# A minibinder against a Gemmata response regulator

The target is a response regulator from Gemmata, possibly a single domain of it.

Target sequence: MLAPVGSLVLVVDDDPAVRAVVSLMVTHLGHTALVATCGAEAVALAAERNPTAALLDVRMPGMDGPATLDALRAFDPAIQCAFLTGHPGEYAEGELYGRGAVAVLAKPVTLTTLGAALDRALSPVTV

Starting binder: PSMLERLQKLADEGDADEVIKLAQPYLREVQKRAKENGDPEELREAIKLVKRILKKVLAKDKNQ

All structures here are computed, and every binding outcome is a prediction drawn from a modelled interface rather than a measurement.

## Around the target's Asp15 and Pro16

Leu43Ile likely leaves complex formation about unchanged. Leu43, on the binder's third helix, rests against target Pro16, whereas isoleucine finds no lasting partner. The salt bridge from binder Arg28 to target Asp15 also disappears, so neither contact seems essential. The starting design remains the running best.

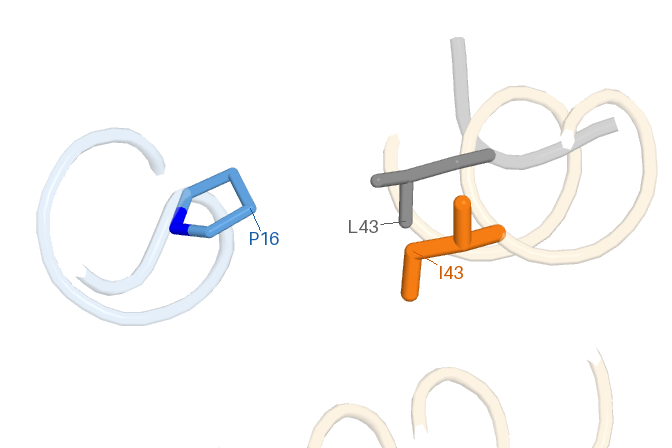
Leu43Ile beside target Pro16, with the old side chain gray, the new one orange and target residues blue. Here and below, any dashes link polar atoms that lie close in one sampled model; the text goes by what most predictions agree on, which may be fewer bonds.

Under Arg28Leu, Gln31Tyr and Lys51Trp, predicted affinity falls steeply. In the running best, Arg28 and Gln31 on the second helix meet target Asp15 and Pro16, while Lys51 on the third lies across target Ala20 and Leu24. The mutant has no reliable placement on the target. Losing positive charge or adding aromatic bulk could be responsible.

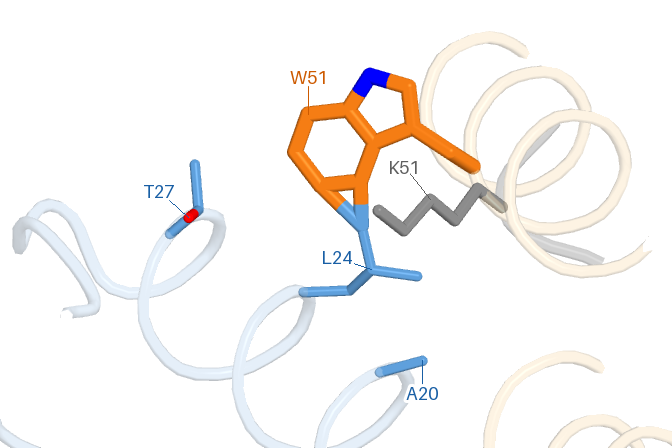
Lys51Trp with target Ala20, Leu24 and Thr27.

## The binder's second helix

The binder bearing Asp17Arg, Ile20Tyr and Leu27Glu is predicted to stick far worse than the running best. Asp17 hydrogen-bonds to target Thr112 and the backbone of target Leu111, and Ile20 and Leu27 cover target Met25 and Ala17. Arginine cannot accept hydrogen bonds as aspartate does, and glutamate puts charge into a nonpolar contact. Either might explain why no convincing complex forms, as might the larger tyrosine.

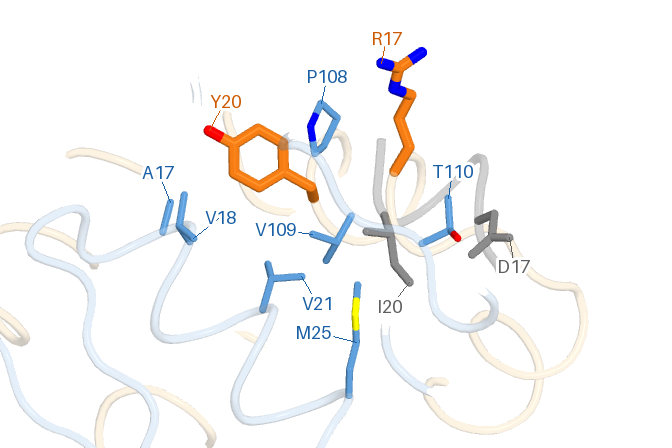
Ile20Tyr and Asp17Arg near target Val21, Met25 and Pro108 to Thr110.

Carrying Asp17Asn, Leu27Glu and Arg28Met, the binder is expected to attach much less firmly. Asparagine keeps aspartate's shape without its charge, and methionine cannot pair with target Asp15. The docking is again uncertain, but Leu27Glu recurs, so the loss cannot be pinned on position 17.

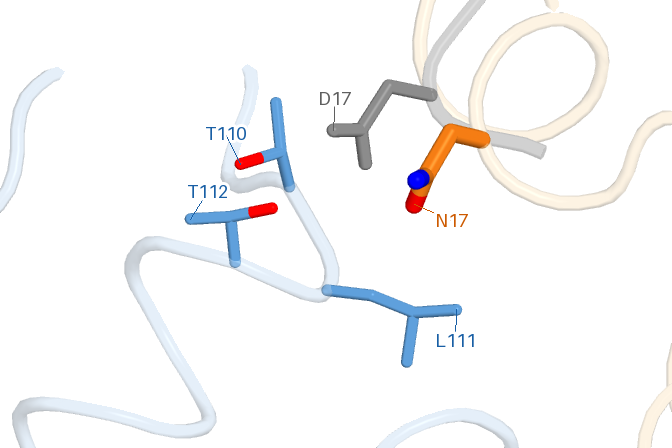
Asp17Asn with target Thr110, Leu111 and Thr112.

Under Gln24Ile and Gln31Trp, the modelled interaction is essentially unaffected. Gln24 lies against target Val21 and Pro108, and isoleucine trades Pro108 for target Ala17 and Val18. Trp31 keeps glutamine's contact with target Pro16 and extends to Asp15. The added hydrophobic surface brings no net benefit, and neither swap is kept.

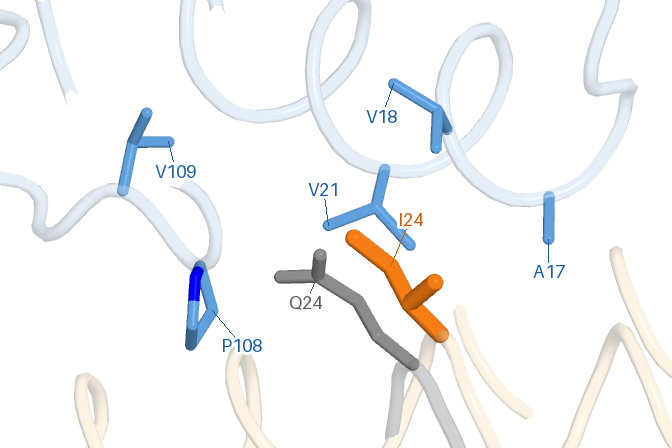
Gln24Ile among target Ala17, Val18, Val21, Pro108 and Val109.

What Asp17Glu and Gln31Lys do to predicted binding is improve it. Glu17 retains aspartate's hydrogen bonds, adds one to the backbone of target Thr112 and leans against target Leu111. Its extra carbon plausibly lets the carboxylate settle at the start of that target helix, where exposed backbone amides suit a negative charge. Lys31 exchanges contact with target Pro16 for a salt bridge to Asp15. Either swap could supply the gain, and both enter the running best.

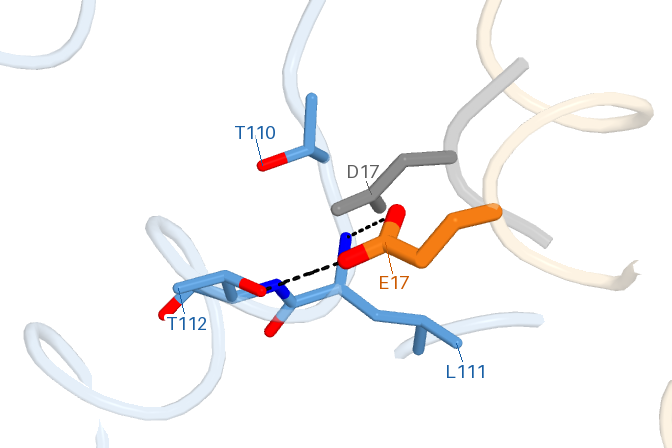
Asp17Glu with target Thr110, Leu111 and Thr112.

## Along the target's Pro16 to His28 helix and the Pro108 loop

Leu43Ile, Ile47Val and Lys55Asn together likely disfavor complex formation. All three third-helix positions draw away from the target. Position 43 loses its faint contact with Pro16, position 47 leaves Pro16 and Ala17 and only grazes Ala20, and Asn55 scarcely reaches the Leu24 that lysine covered. Since Leu43Ile was neutral earlier, the two shortened side chains are the likelier cause.

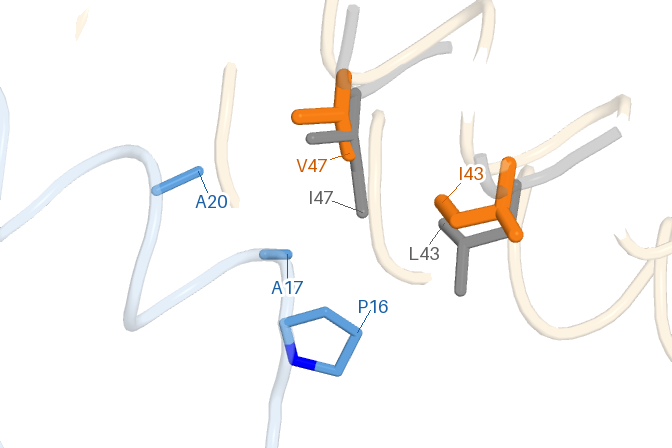
Ile47Val and Leu43Ile facing target Pro16, Ala17 and Ala20.

With Glu17His, Gln24Val and Leu27Phe, computed affinity drops sharply, and the binding arrangement becomes uncertain. The swaps remove the carboxylate at target Leu111 and Thr112 and enlarge the residue over target Ala17. They also remove the Gln24 amide, which in the running best hydrogen-bonds to the backbone of target Val109.

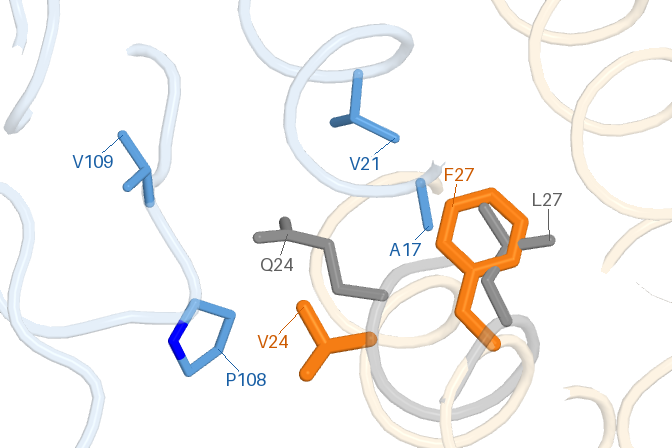
Gln24Val and Leu27Phe laid onto the earlier design's pose, with target Ala17, Val21, Pro108 and Val109.

The Lys55Ile mutant is predicted to stick less well than the running best. Both side chains rest on target Leu24, so the contacts do not explain the loss. Lysine's long, flexible chain may simply suit this site better than either isoleucine or asparagine.

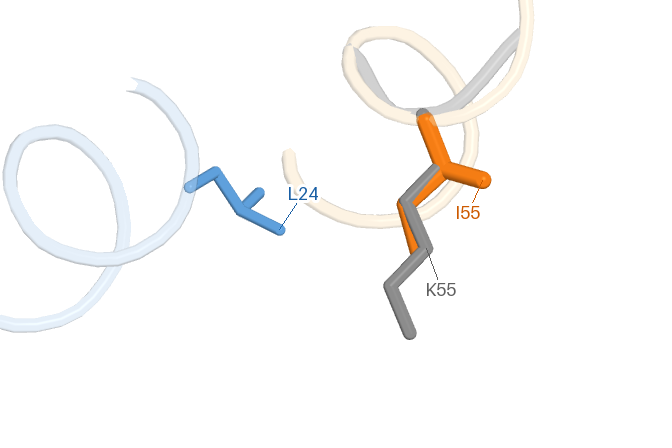
Lys55Ile against target Leu24.

Carrying Glu17His, Lys55Phe and Asp61Tyr, the binder should attach far less firmly, according to the model. Rings replace the carboxylate at target Leu111 and Thr112, the lysine over target Leu24 and an aspartate that brushes target His28. No trustworthy complex emerges. Histidine at position 17 is a recurring suspect, though never tested alone.

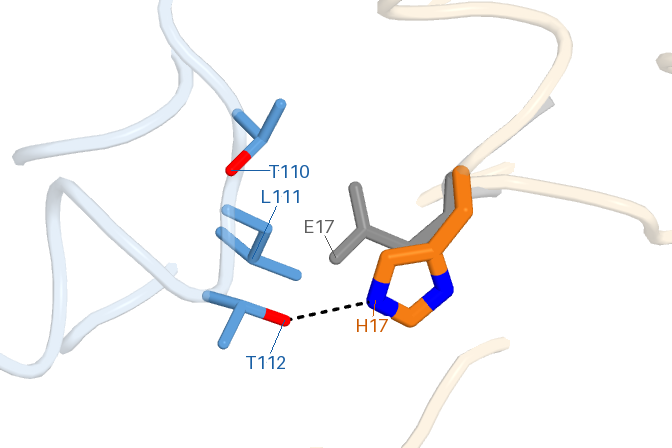
Glu17His with target Thr110, Leu111 and Thr112.

Under Gln24Leu, the predicted interaction is disfavored. Leucine nestles against target Ala17, Val18 and Val21, but gives up Pro108 and the hydrogen bond to the Val109 backbone. That link to the loop appears to be worth more than the new nonpolar contacts. The earlier Gln24Ile mutant was neutral, but it also carried Gln31Trp, and its parent showed no such hydrogen bond.

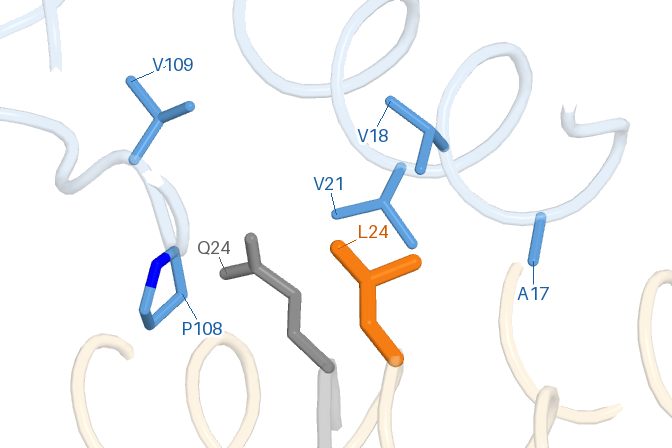
Gln24Leu among target Ala17, Val18, Val21, Pro108 and Val109.

What Glu17Val, Ile47Met and Asp61Glu do to modelled binding is greatly reduce it. Valine cannot make Glu17's side-chain hydrogen bonds, methionine reshapes the contact with target Pro16 and Ala17, and glutamate lengthens the acid near target His28. The first is the most drastic chemical change, but without a dependable structure its role remains an inference.

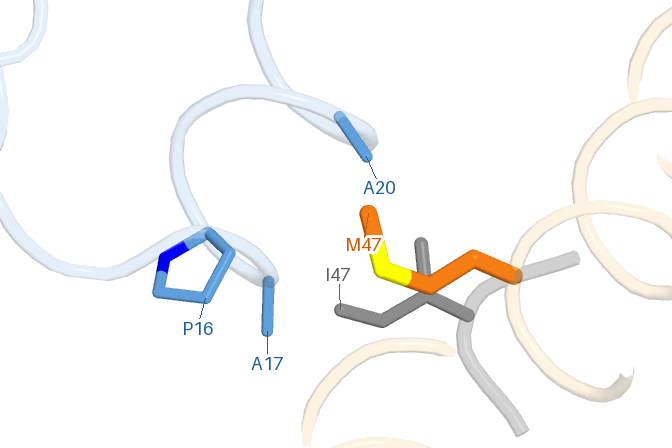
Ile47Met with target Pro16, Ala17 and Ala20.

Gln24Thr likely disfavors complex formation. Threonine only skims target Ala17, Val18 and Val21, and loses both Pro108 and the Val109 hydrogen bond. Polarity alone seems insufficient here, since the side chain must also reach the loop.

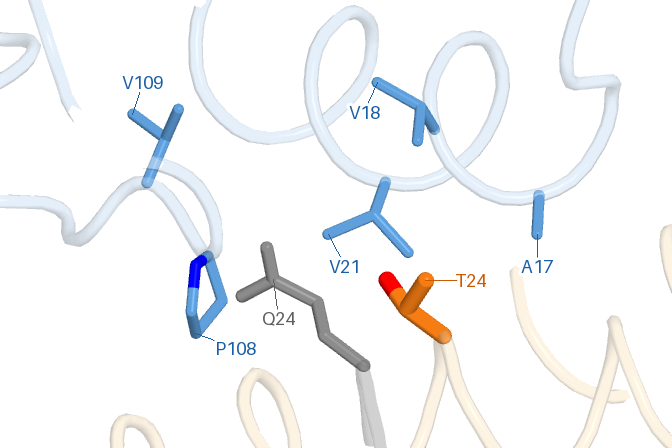
Gln24Thr among target Ala17, Val18, Val21, Pro108 and Val109.

Under Glu17His, Leu27Trp and Lys31Arg, expected affinity moves far downward. Arginine could in principle preserve the salt bridge to target Asp15, but the carboxylate at position 17 is gone and tryptophan may crowd target Ala17. The mutant cannot be placed with confidence, so these effects stay unresolved.

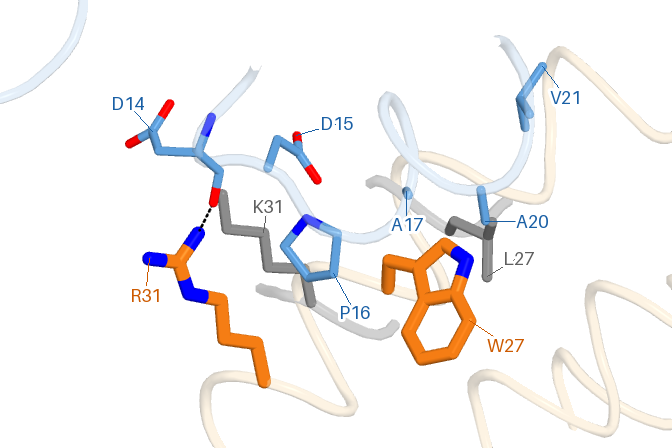
Leu27Trp and Lys31Arg near target Asp15, Pro16, Ala17 and Val21.

The binder bearing Ala16Ser, Lys31Phe and Ile47Leu is predicted to stick much worse than the running best. Ala16 has no regular target partner, Lys31 pairs with target Asp15, and Ile47 covers target Pro16 and Ala17. The complex is poorly defined even though Glu17 remains. Losing the salt bridge may contribute, but tryptophan at position 31 was tolerated in an earlier background, so an aromatic ring is no sufficient explanation.

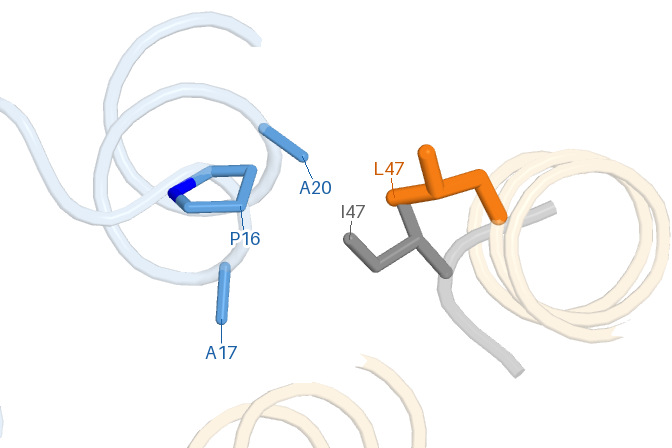
Ile47Leu with target Pro16, Ala17 and Ala20.

Carrying Ile47Leu and Leu54Tyr, the binder is expected to attach about as firmly, in a shifted position. Leu47 keeps target Pro16 but loses Ala17. Tyr54 keeps target Leu24, leaves Val21 and hydrogen-bonds to the His28 backbone. Binder Ile20 gains target Leu24 and His28, and binder Lys31 settles against Asp15, while binder Leu27 and Lys51 lose their contacts. The gains and losses seem to cancel, and the running best stays.

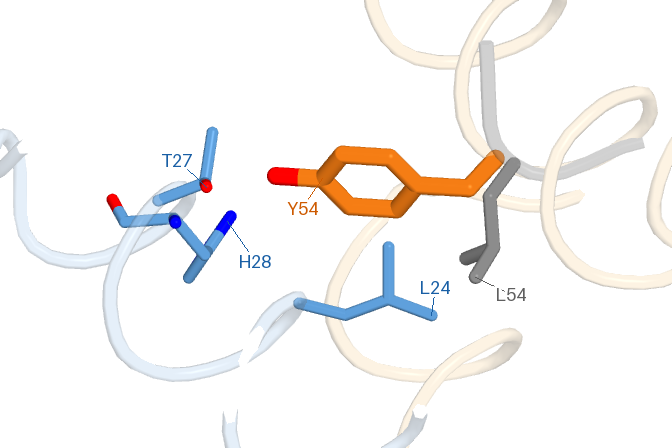
Leu54Tyr with target Leu24, Thr27 and His28, the old binder laid onto the new pose.

## The rim of the interface

Under Pro25Leu, the modelled interaction is strongly favored, and this mutant becomes the running best. Pro25, within the second helix, has no lasting target contact, and leucine only grazes target Pro108. Elsewhere, however, binder Glu17 gains contact with target Thr110, binder Lys21 reaches Pro108, and binder Asp61 hydrogen-bonds to target His28. Proline lacks the backbone amide hydrogen that a regular helix needs, so replacing it probably lets the helix seat better.

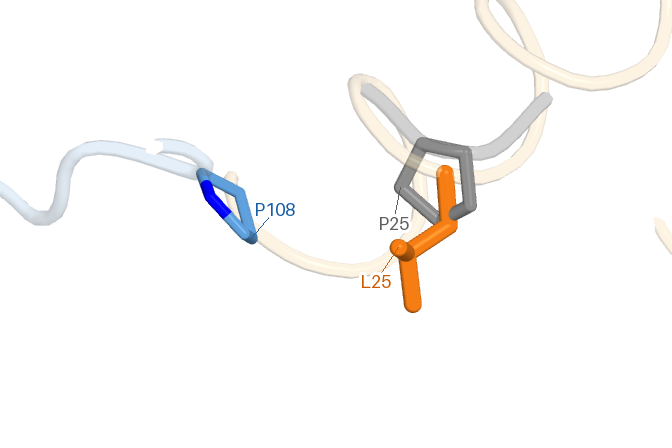
Pro25Leu beside target Pro108.

What Ala16Val, Lys62Ala and Asn63Ala do to predicted binding is improve it, and all three are carried forward. Valine turns a glancing contact with target Leu111 into proper hydrophobic packing. At the binder's C-terminal end, Ala62 keeps little of lysine's contact with target His28, and position 63 stays clear of the target. Val16 offers the most visible explanation, though the helix-friendly alanines may also help.

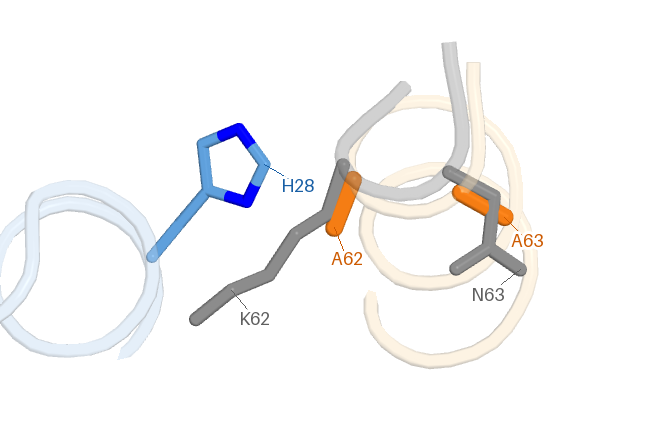
Lys62Ala and Asn63Ala near target His28.

Lys21Val, Leu43Phe and Ala59Glu together likely favor complex formation, giving a new running best. Val21 maintains the contact with target Pro108 without lysine's charge. Phe43 covers target Pro16 and Ala17, where leucine only brushed Pro16, and Glu59 has no steady partner, like the alanine before it. A flat ring suits a proline surface, but no mutant isolates its contribution.

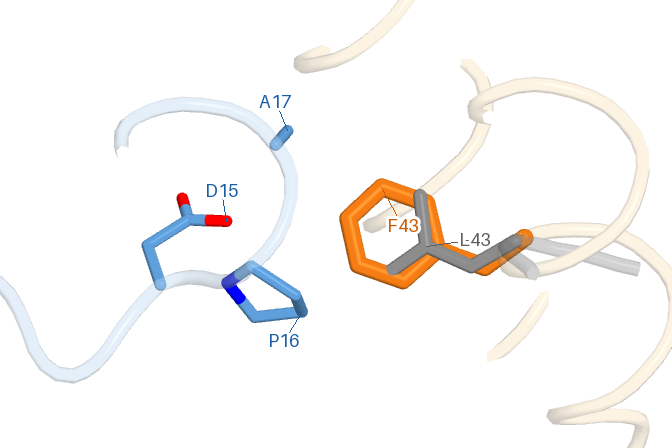
Leu43Phe with target Asp15, Pro16 and Ala17.

## What the target wants

The best design overall carries Ala16Val, Asp17Glu, Lys21Val, Pro25Leu, Gln31Lys, Leu43Phe, Ala59Glu, Lys62Ala and Asn63Ala. It is predicted to bind far better than the starting design, through a confidently modelled interface.

Final binder: PSMLERLQKLADEGDVEEVIVLAQLYLREVKKRAKENGDPEEFREAIKLVKRILKKVLEKDAAQ

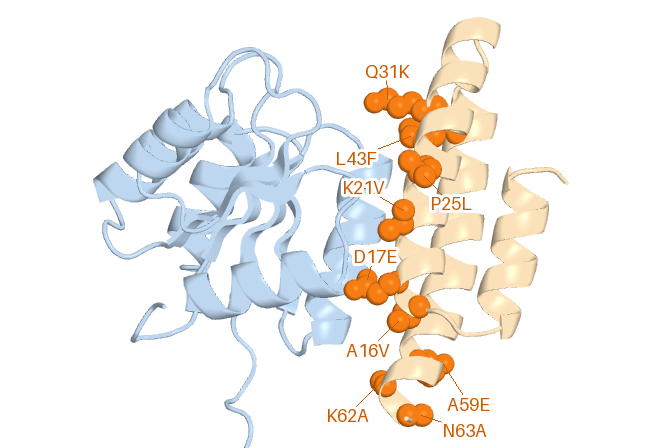
The whole final complex, with the target pale blue, the binder pale orange and side chains that differ from the start as orange spheres.

The predictions favor a hydrophobic face held by a few polar anchors. The binder's second helix needs a carboxylate at position 17, preferably glutamate, for target Leu111 and Thr112. Glutamine at 24 reaches the target's Val109 backbone, and lysine at 31 pairs with target Asp15. Around them, nonpolar binder residues cover the target: Val16 and Ile20 on Leu111 and Met25, Val21 and Leu25 on Pro108, and Leu27 on Ala17.

On the third helix, the predictions favor side chains large enough to reach the target's own helix. Binder Phe43 and Ile47 cover Pro16 and Ala17, while Lys51, Leu54, Lys55 and Leu58 surround Leu24, and Asp61 hydrogen-bonds to His28.

The clearest things to avoid, each shown by a single swap, are proline at binder position 25, leucine or threonine at 24 and isoleucine at 55. Removing the acid at 17, replacing Leu27 and shortening Ile47 also accompany poorer predictions, though only in mutants carrying other swaps.